Researcher: The target is a DUF3237 domain-containing protein from Phocaeicola, possibly a single domain of it.

Target sequence: MKEILTLIIFISNVFQVENDSVLVNMANFSGYAEGEYFKGDILPGAVDTQTVLPGGSTHLSARYMLKGIDQNEDSCHIYINNEVTSDTPKGYTQPTIVTDSRLLSSLITGKLVGKMDTTGGGFKIRIFVSGK

Starting minibinder: GFAAKAARFLELLKEARSAEEVAELEEVFIEAATAWLAEIYELFEELRSSEGDPEIAEEKARELRQLFREMREVQRAFEEKKREFQ

Predicted structure:
């Protein structure tokens, strides 16, 4: 697997609601991206929506936009929807990416996976392109 | 864990004497909020591992509710202190 992005995440506001059927938590966040291929900031409006259904089924969806520069020093945006479902392997996330960067688009040649990294005292998400 | 950090911030907020002190505490709180997120994701992993066992699923859901409540208490305390110094 080839790492293409590292996201550094800081939680800000949290909102929640619960009834007998569903618990929902929405956590706004900020932060930035770093790595060999792209550097940039998380734009306002980033949110991780976390849902727990009856029987313990779960869904997480972090949706956000990055703005920054790619390795060619071209300005670009990266939209990310990073999901966890009941079928997601333990320790992994399933990101989807849309970008106007030609460089980053050429790097995304396969399925994307994310991994949480809480070593070093922060919360990081590392995004990889899995093998061909 | 987050419970101990949340209790500490509630105590520090009681003693804050200015908007500047509250803002400084809020910046420091970022680390505690990161710990909260890590605990949420760990509980989600445990909940997924216990799917199909309603007693374990309810136990983990209660733990999630407690973490959400603790975060909400601290956020509300920050809001109240900011309003106090307006």
């Amino acid at each position: 697997m080839k790492e293409i992005l590292t996201l550094i995440i800081f939680i800000s506001n949290v909102f929640q609601v619960e009834n007998d059927s569903v618990l929902v938590n929405m956590a706004n966040f900020s932060g930035y991206a770093e790595g060999e291929y792209f550097k940039g900031d998380i734009l306002p409006g980033a949110v991780d929506t976390q849902t727990v259904l009856p029987g313990g089924s779960t869904h997480l969806s972090a949706r956000y936009m990055l703005k920054g520069i790619d390795q060619n020093e071209d300005s670009c945006h990266i939209y990310i929807n990073n999901e966890v479902t009941s079928d997601t392997p333990k320790g992994y996330t399933q990101p989807t990416i849309v970008t106007d960067s030609r460089l980053l688009s050429s790097l995304i040649t396969g399925k994307l996976v994310g991994k949480m990294d809480t070593t070093g005292g922060g919360f990081k998400i590392r995004i990889f392109v899995s093998g061909k | 864990g987050f419970a101990a950090k949340a209790a500490r911030f509630l105590e520090l907020l009681k003693e804050a004497r200015s908007a500047e002190e509250v803002a400084e505490l809020e910046e420091v709180f970022i680390e505690a909020a990161t710990a909260w997120l890590a605990e949420i994701y760990e509980l989600f992993e445990e909940l997924r591992s216990s799917e199909g066992d309603p007693e374990i699923a309810e136990e983990k859901a209660r733990e999630l509710r407690q973490l959400f409540r603790e975060m909400r208490e601290v956020q509300r305390a920050f809001e109240e202190k900011k309003r106090e110094f307006q």

Modeller: All the structures and binding outcomes here are computational predictions, and none comes from an assay.

Researcher: The first step is Phe68→Ala, in the binder's third helix. What happens?

Modeller: Predicted affinity is about unchanged, so the starting design remains the current lead. Phe68 rests against the target's Leu23 and Asn25, with a backbone hydrogen bond to Gln16. Alanine keeps only a contact with Gln16, which suggests the ring is dispensable in this design.

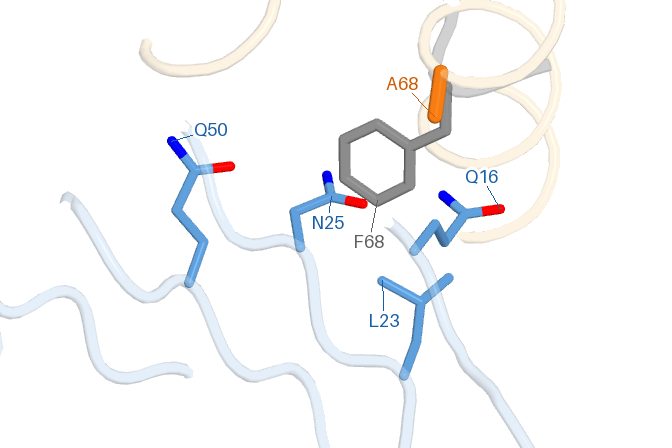
Phe68→Ala near Gln16, Leu23 and Asn25, with the old side chain gray, the new one orange and target residues blue. The close-ups each come from a single predicted structure, whose polar contacts are dashed; the text follows the consensus of the predictions, so the two can differ.

Researcher: What about Ala38→Val, in the second helix?

Modeller: The calculation favors it, and it becomes the current lead. Alanine hardly reaches the target's Thr118 and Phe123, whereas valine sits against Thr118. Its extra methyl groups probably fill a small gap at the interface.

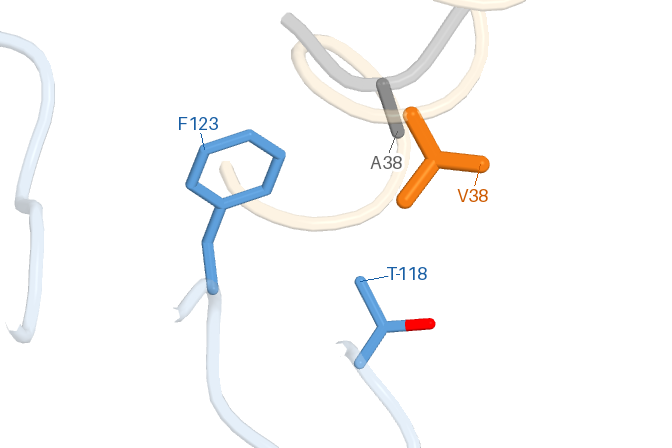
Ala38→Val with the target's Thr118 and Phe123.

Researcher: Next is Gln75→Arg, in the third helix.

Modeller: Predicted affinity decreases, so glutamine stays. It hydrogen-bonds to the target's backbone at Ser12 and Val14, while arginine only grazes Ser12 and Asn13. An amide can both donate and accept hydrogen bonds, which may suit this strand better than a longer, charged group does.

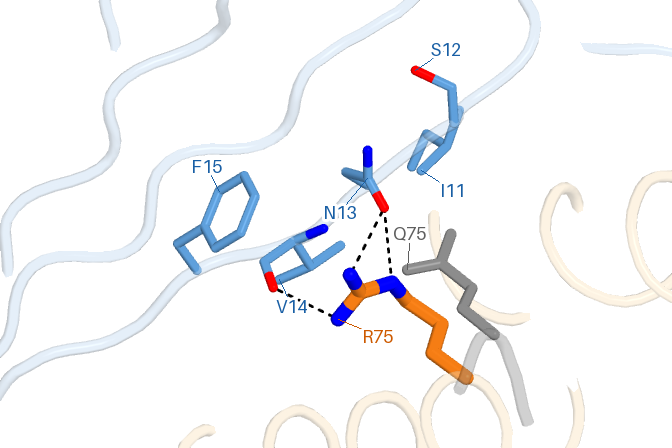
Gln75→Arg beside the target's Ser12, Asn13 and Val14.

Researcher: How does Tyr41→Leu fare, in the second helix?

Modeller: It comes out about level with the current lead and is not kept. Tyrosine lies against the target's Leu60, Met116 and Phe123. Leucine loses Leu60 but retains the others, so a smaller hydrophobic side chain seems adequate for this nonpolar patch.

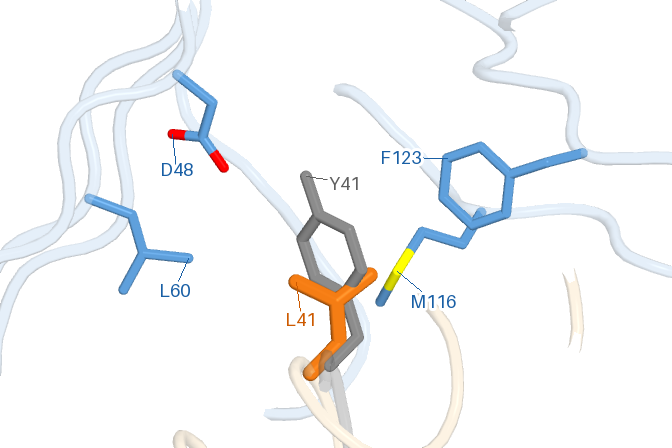
Tyr41→Leu with the target's Leu60, Met116 and Phe123.

Researcher: And Phe68→His?

Modeller: That is a poorer predicted binder, so we keep phenylalanine, which in the current lead touches the target's Val14, Asn25 and Gln50. Histidine meets Gln16, Leu23 and Asn25, and hydrogen-bonds to Gln50 and, through backbone, to Gln16. Those additions leave the decline unexplained, and burying a polar ring is only one possible cost.

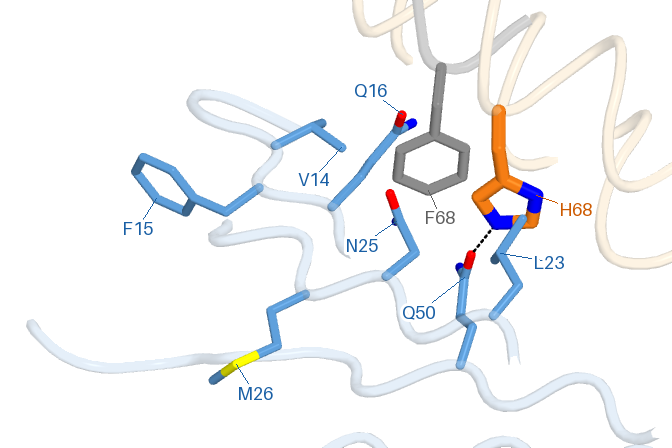
Phe68→His among the target's Val14, Gln16, Leu23, Asn25 and Gln50.

Researcher: What does Glu45→Arg do, in the second helix?

Modeller: It is strongly disfavored by the calculation and is discarded. Glutamate just brushes the target's Lys90 and Gly91. Arginine makes equally faint contact with Gly91 and Met116, and the binder settles differently. Reversing the charge near Lys90 may turn attraction into repulsion, which can matter even without close contact.

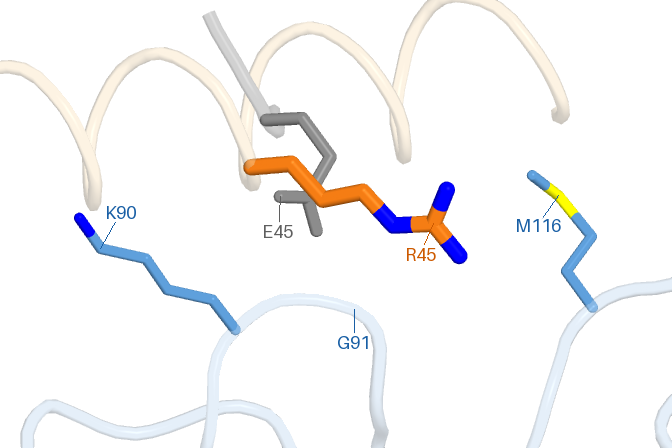
Glu45→Arg near the target's Lys90, Gly91 and Met116.

Researcher: Suppose the mutation is Phe68→Tyr.

Modeller: Predicted affinity holds about steady, and the current lead stands. Tyrosine leaves the target's Val14, reaches Gln16, Leu23 and Val52, and hydrogen-bonds to Gln50. The binder also moves, and its Trp36 loses the target's Ile11 and Val14, so gains and losses may cancel.

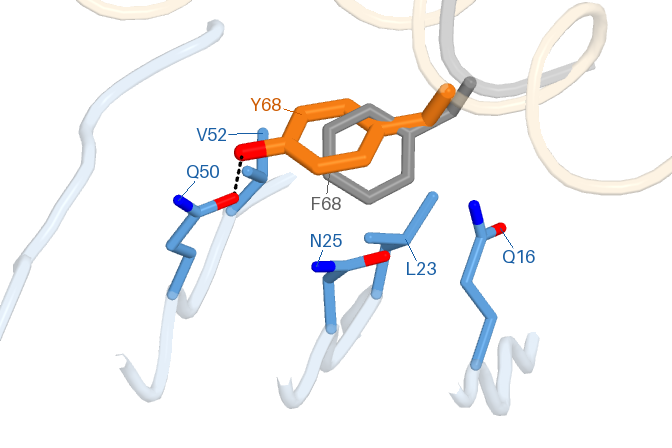
Phe68→Tyr with the target's Gln16, Leu23, Asn25, Gln50 and Val52, the old binder overlaid on the new pose.

Researcher: What about Leu64→Phe, a helical turn earlier?

Modeller: Predicted affinity falls, and leucine is retained. It sits loosely near the target's Gln16, Leu23, Asn25 and Val52. Phenylalanine presses against Val52, but the binder's Leu47 loses its own contact there. The ring may displace existing packing more than it adds any.

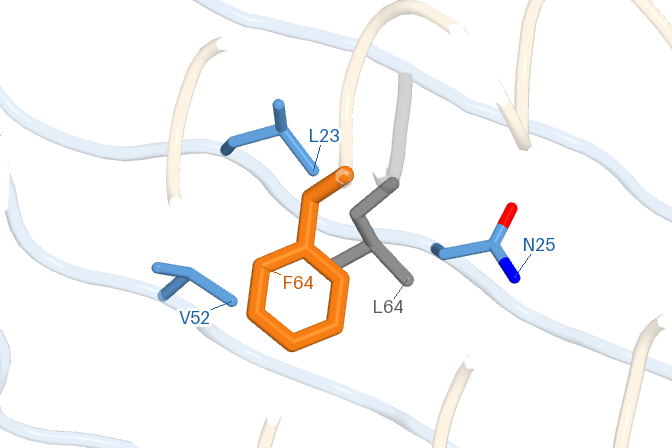
Leu64→Phe near the target's Leu23, Asn25 and Val52.

Researcher: How does Tyr41→Phe compare?

Modeller: The calculation has no real preference, so tyrosine stays. Like leucine, phenylalanine keeps the target's Met116 and Phe123 and lets go of Leu60. Together these mutations suggest that hydrophobic coverage matters here and the hydroxyl is optional.

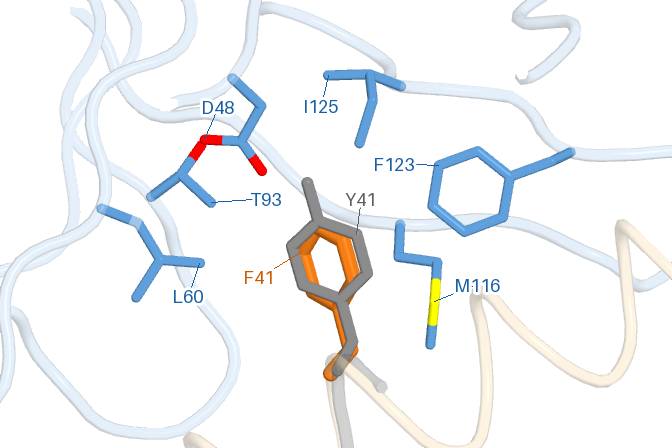
Tyr41→Phe with the target's Asp48, Leu60, Met116 and Phe123.

Researcher: The next step is Leu47→Ser, in the second helix.

Modeller: It is a much poorer predicted binder and is dropped. Leucine covers the target's Val52 and Thr58, and serine trades that for a hydrogen bond to the backbone of Gly56. A bond that water could equally supply probably cannot repay the lost hydrophobic burial.

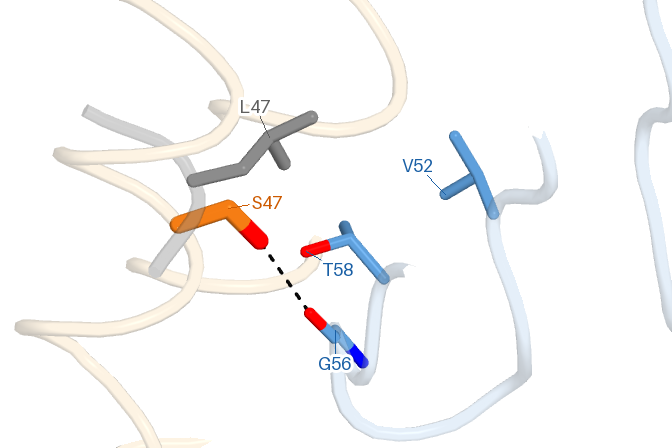
Leu47→Ser with the target's Val52, Gly56 and Thr58.

Researcher: And Ala57→Ser, in the third helix?

Modeller: Predicted affinity is essentially the same, so alanine remains. It touches Gly55 in a target loop, and serine hydrogen-bonds to that residue's backbone instead. Either small side chain appears acceptable.

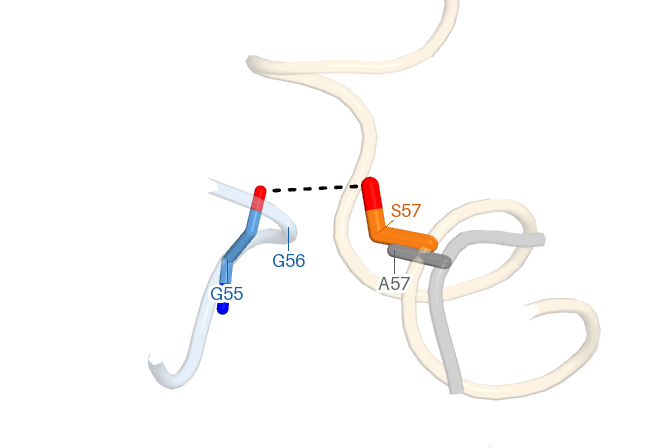
Ala57→Ser beside the target's Gly55 and Gly56.

Researcher: What happens with Phe68→Trp?

Modeller: The calculation disfavors it, leaving the current lead in place. Tryptophan gives up the target's Val14, spreads over Gln16, Leu23, Val24 and Asn25, and hydrogen-bonds to Gln50. These contacts offer no clear cause, but histidine, tyrosine and tryptophan all form that bond without any predicted gain.

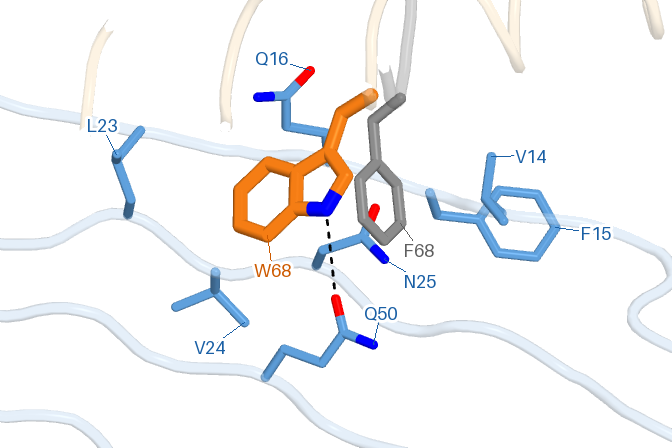
Phe68→Trp with the target's Val14, Gln16, Leu23, Val24, Asn25 and Gln50.

Researcher: What about Leu37→Met, in the second helix?

Modeller: Predicted affinity increases, and methionine joins Val38 in the current lead. Both side chains nestle against the target's Ile11 and Phe123, so the partners alone don't account for the gain. Methionine is unbranched and flexible, and may fit between them more comfortably.

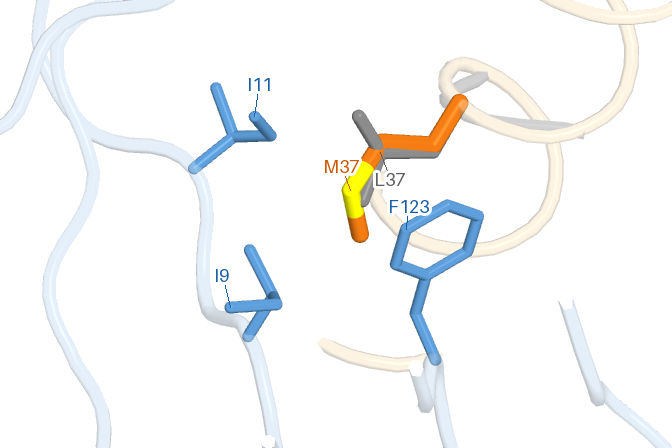
Leu37→Met with the target's Ile9, Ile11 and Phe123.

Researcher: Earlier in that helix, how does Ile30→Phe do?

Modeller: Predicted affinity drops sharply, so isoleucine stays. It leans on the target's Phe10, whereas phenylalanine lies along Ile11, Ser12 and Asn13. The binder is repositioned, and its Leu47 comes away from the target's Val52 and Thr58. The larger ring may therefore disturb the fit far along the helix.

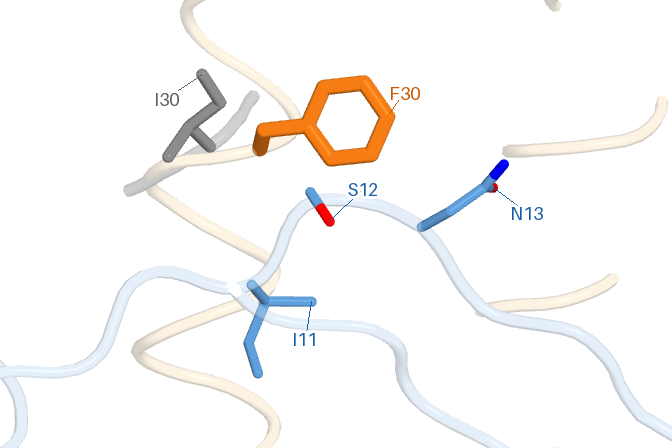
Ile30→Phe with the target's Ile11, Ser12 and Asn13, the old binder overlaid on the new pose.

Researcher: Now Glu51→Arg, in the loop after the second helix.

Modeller: This is a better predicted binder and takes over as the current lead. Glutamate touches the target's Ser57, while arginine forms a salt bridge with Asp87. The binder also resettles, gaining a hydrogen bond from its Thr34 to the backbone of the target's Ile11, though its Leu47 leaves Val52. Charge pairing is a likely benefit, and the new placement may contribute.

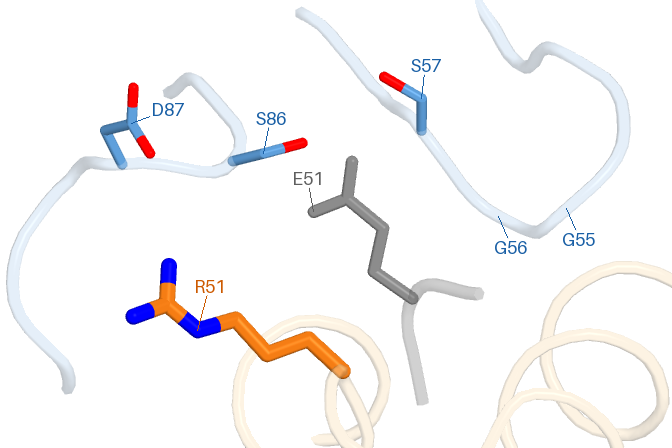
Glu51→Arg near the target's Ser57, Ser86 and Asp87.

Researcher: What does Phe68→Leu give?

Modeller: The calculation disfavors it heavily, and phenylalanine is kept. The ring now spans the target's Leu23, Asn25, Gln50 and Val52. Leucine preserves the backbone hydrogen bond to Gln16 but loses Gln50 and Val52. Size alone is a doubtful explanation, since alanine is tolerated in the starting design. The ring may matter more in this altered placement.

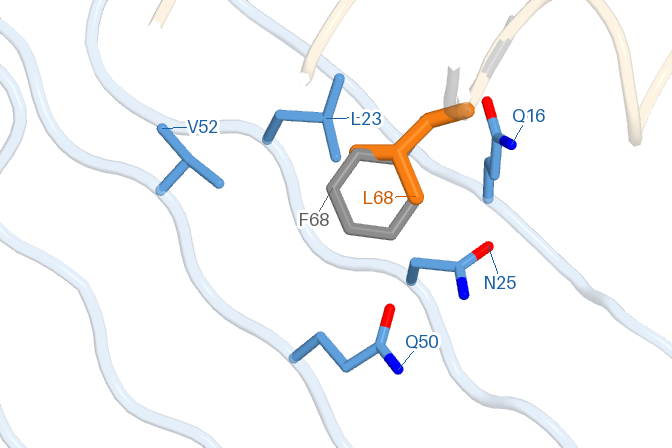
Phe68→Leu with the target's Gln16, Leu23, Asn25, Gln50 and Val52.

Researcher: And Phe29→Tyr, in the second helix?

Modeller: Predicted affinity goes down, so it is not adopted. Phenylalanine scarcely meets the target's Ser12, while tyrosine rests on it and hydrogen-bonds to its backbone. The contacts do not reveal why this fares worse.

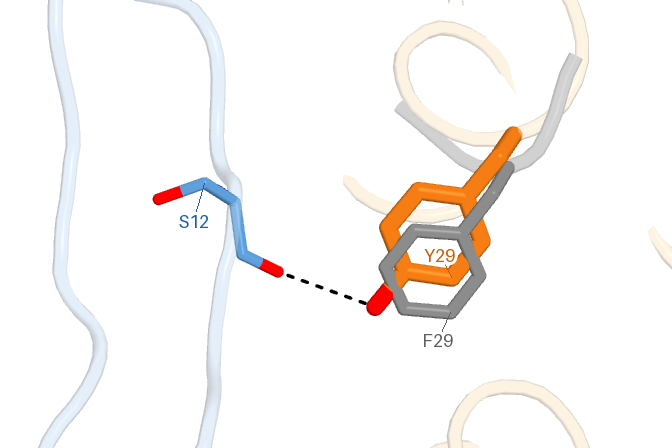
Phe29→Tyr beside the target's Ser12.

Researcher: Which design is best overall?

Modeller: The one combining Ala38→Val, Leu37→Met and Glu51→Arg. It is a far better predicted binder than the start, and its interface is modelled with confidence.

Final sequence: GFAAKAARFLELLKEARSAEEVAELEEVFIEAATAWMVEIYELFEELRSSRGDPEIAEEKARELRQLFREMREVQRAFEEKKREFQ

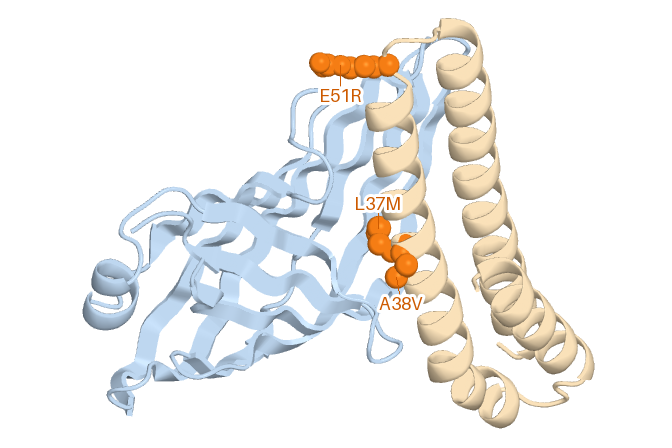
The final complex, with the target pale blue, the binder pale orange and the side chains that differ from the start as orange spheres.

Researcher: So what does this target want from a binder?

Modeller: The predictions favor a hydrophobic face on the binder's second helix, laid across the target's strands. Met37 and Val38 cover the region of the target's Ile11, Thr118 and Phe123. Binder position 41 accepts tyrosine, phenylalanine or leucine against Met116 and Phe123. Phe44, never varied, covers the target's Val52, Thr58 and Leu60, while binder positions 30 and 47 do best with their original isoleucine and leucine. On the third helix, nothing tried beats Leu64 or Phe68.

Around that core, the predictions favor the binder's Arg51 facing Asp87, Glu45 near Lys90 and Gln75 bonding to the target's backbone. The binder's Arg48 also bonds to the target loop around Thr88, and Arg65 and Arg69 pair with Glu18, though these arginines are untested.

The changes to avoid are arginine at binder positions 45 and 75, phenylalanine at 30 and 64, serine at 47, tyrosine at 29, and histidine, tryptophan or leucine at 68. An extra hydrogen bond is not enough by itself: the predicted gains come from modest hydrophobic adjustments and a complementary charge.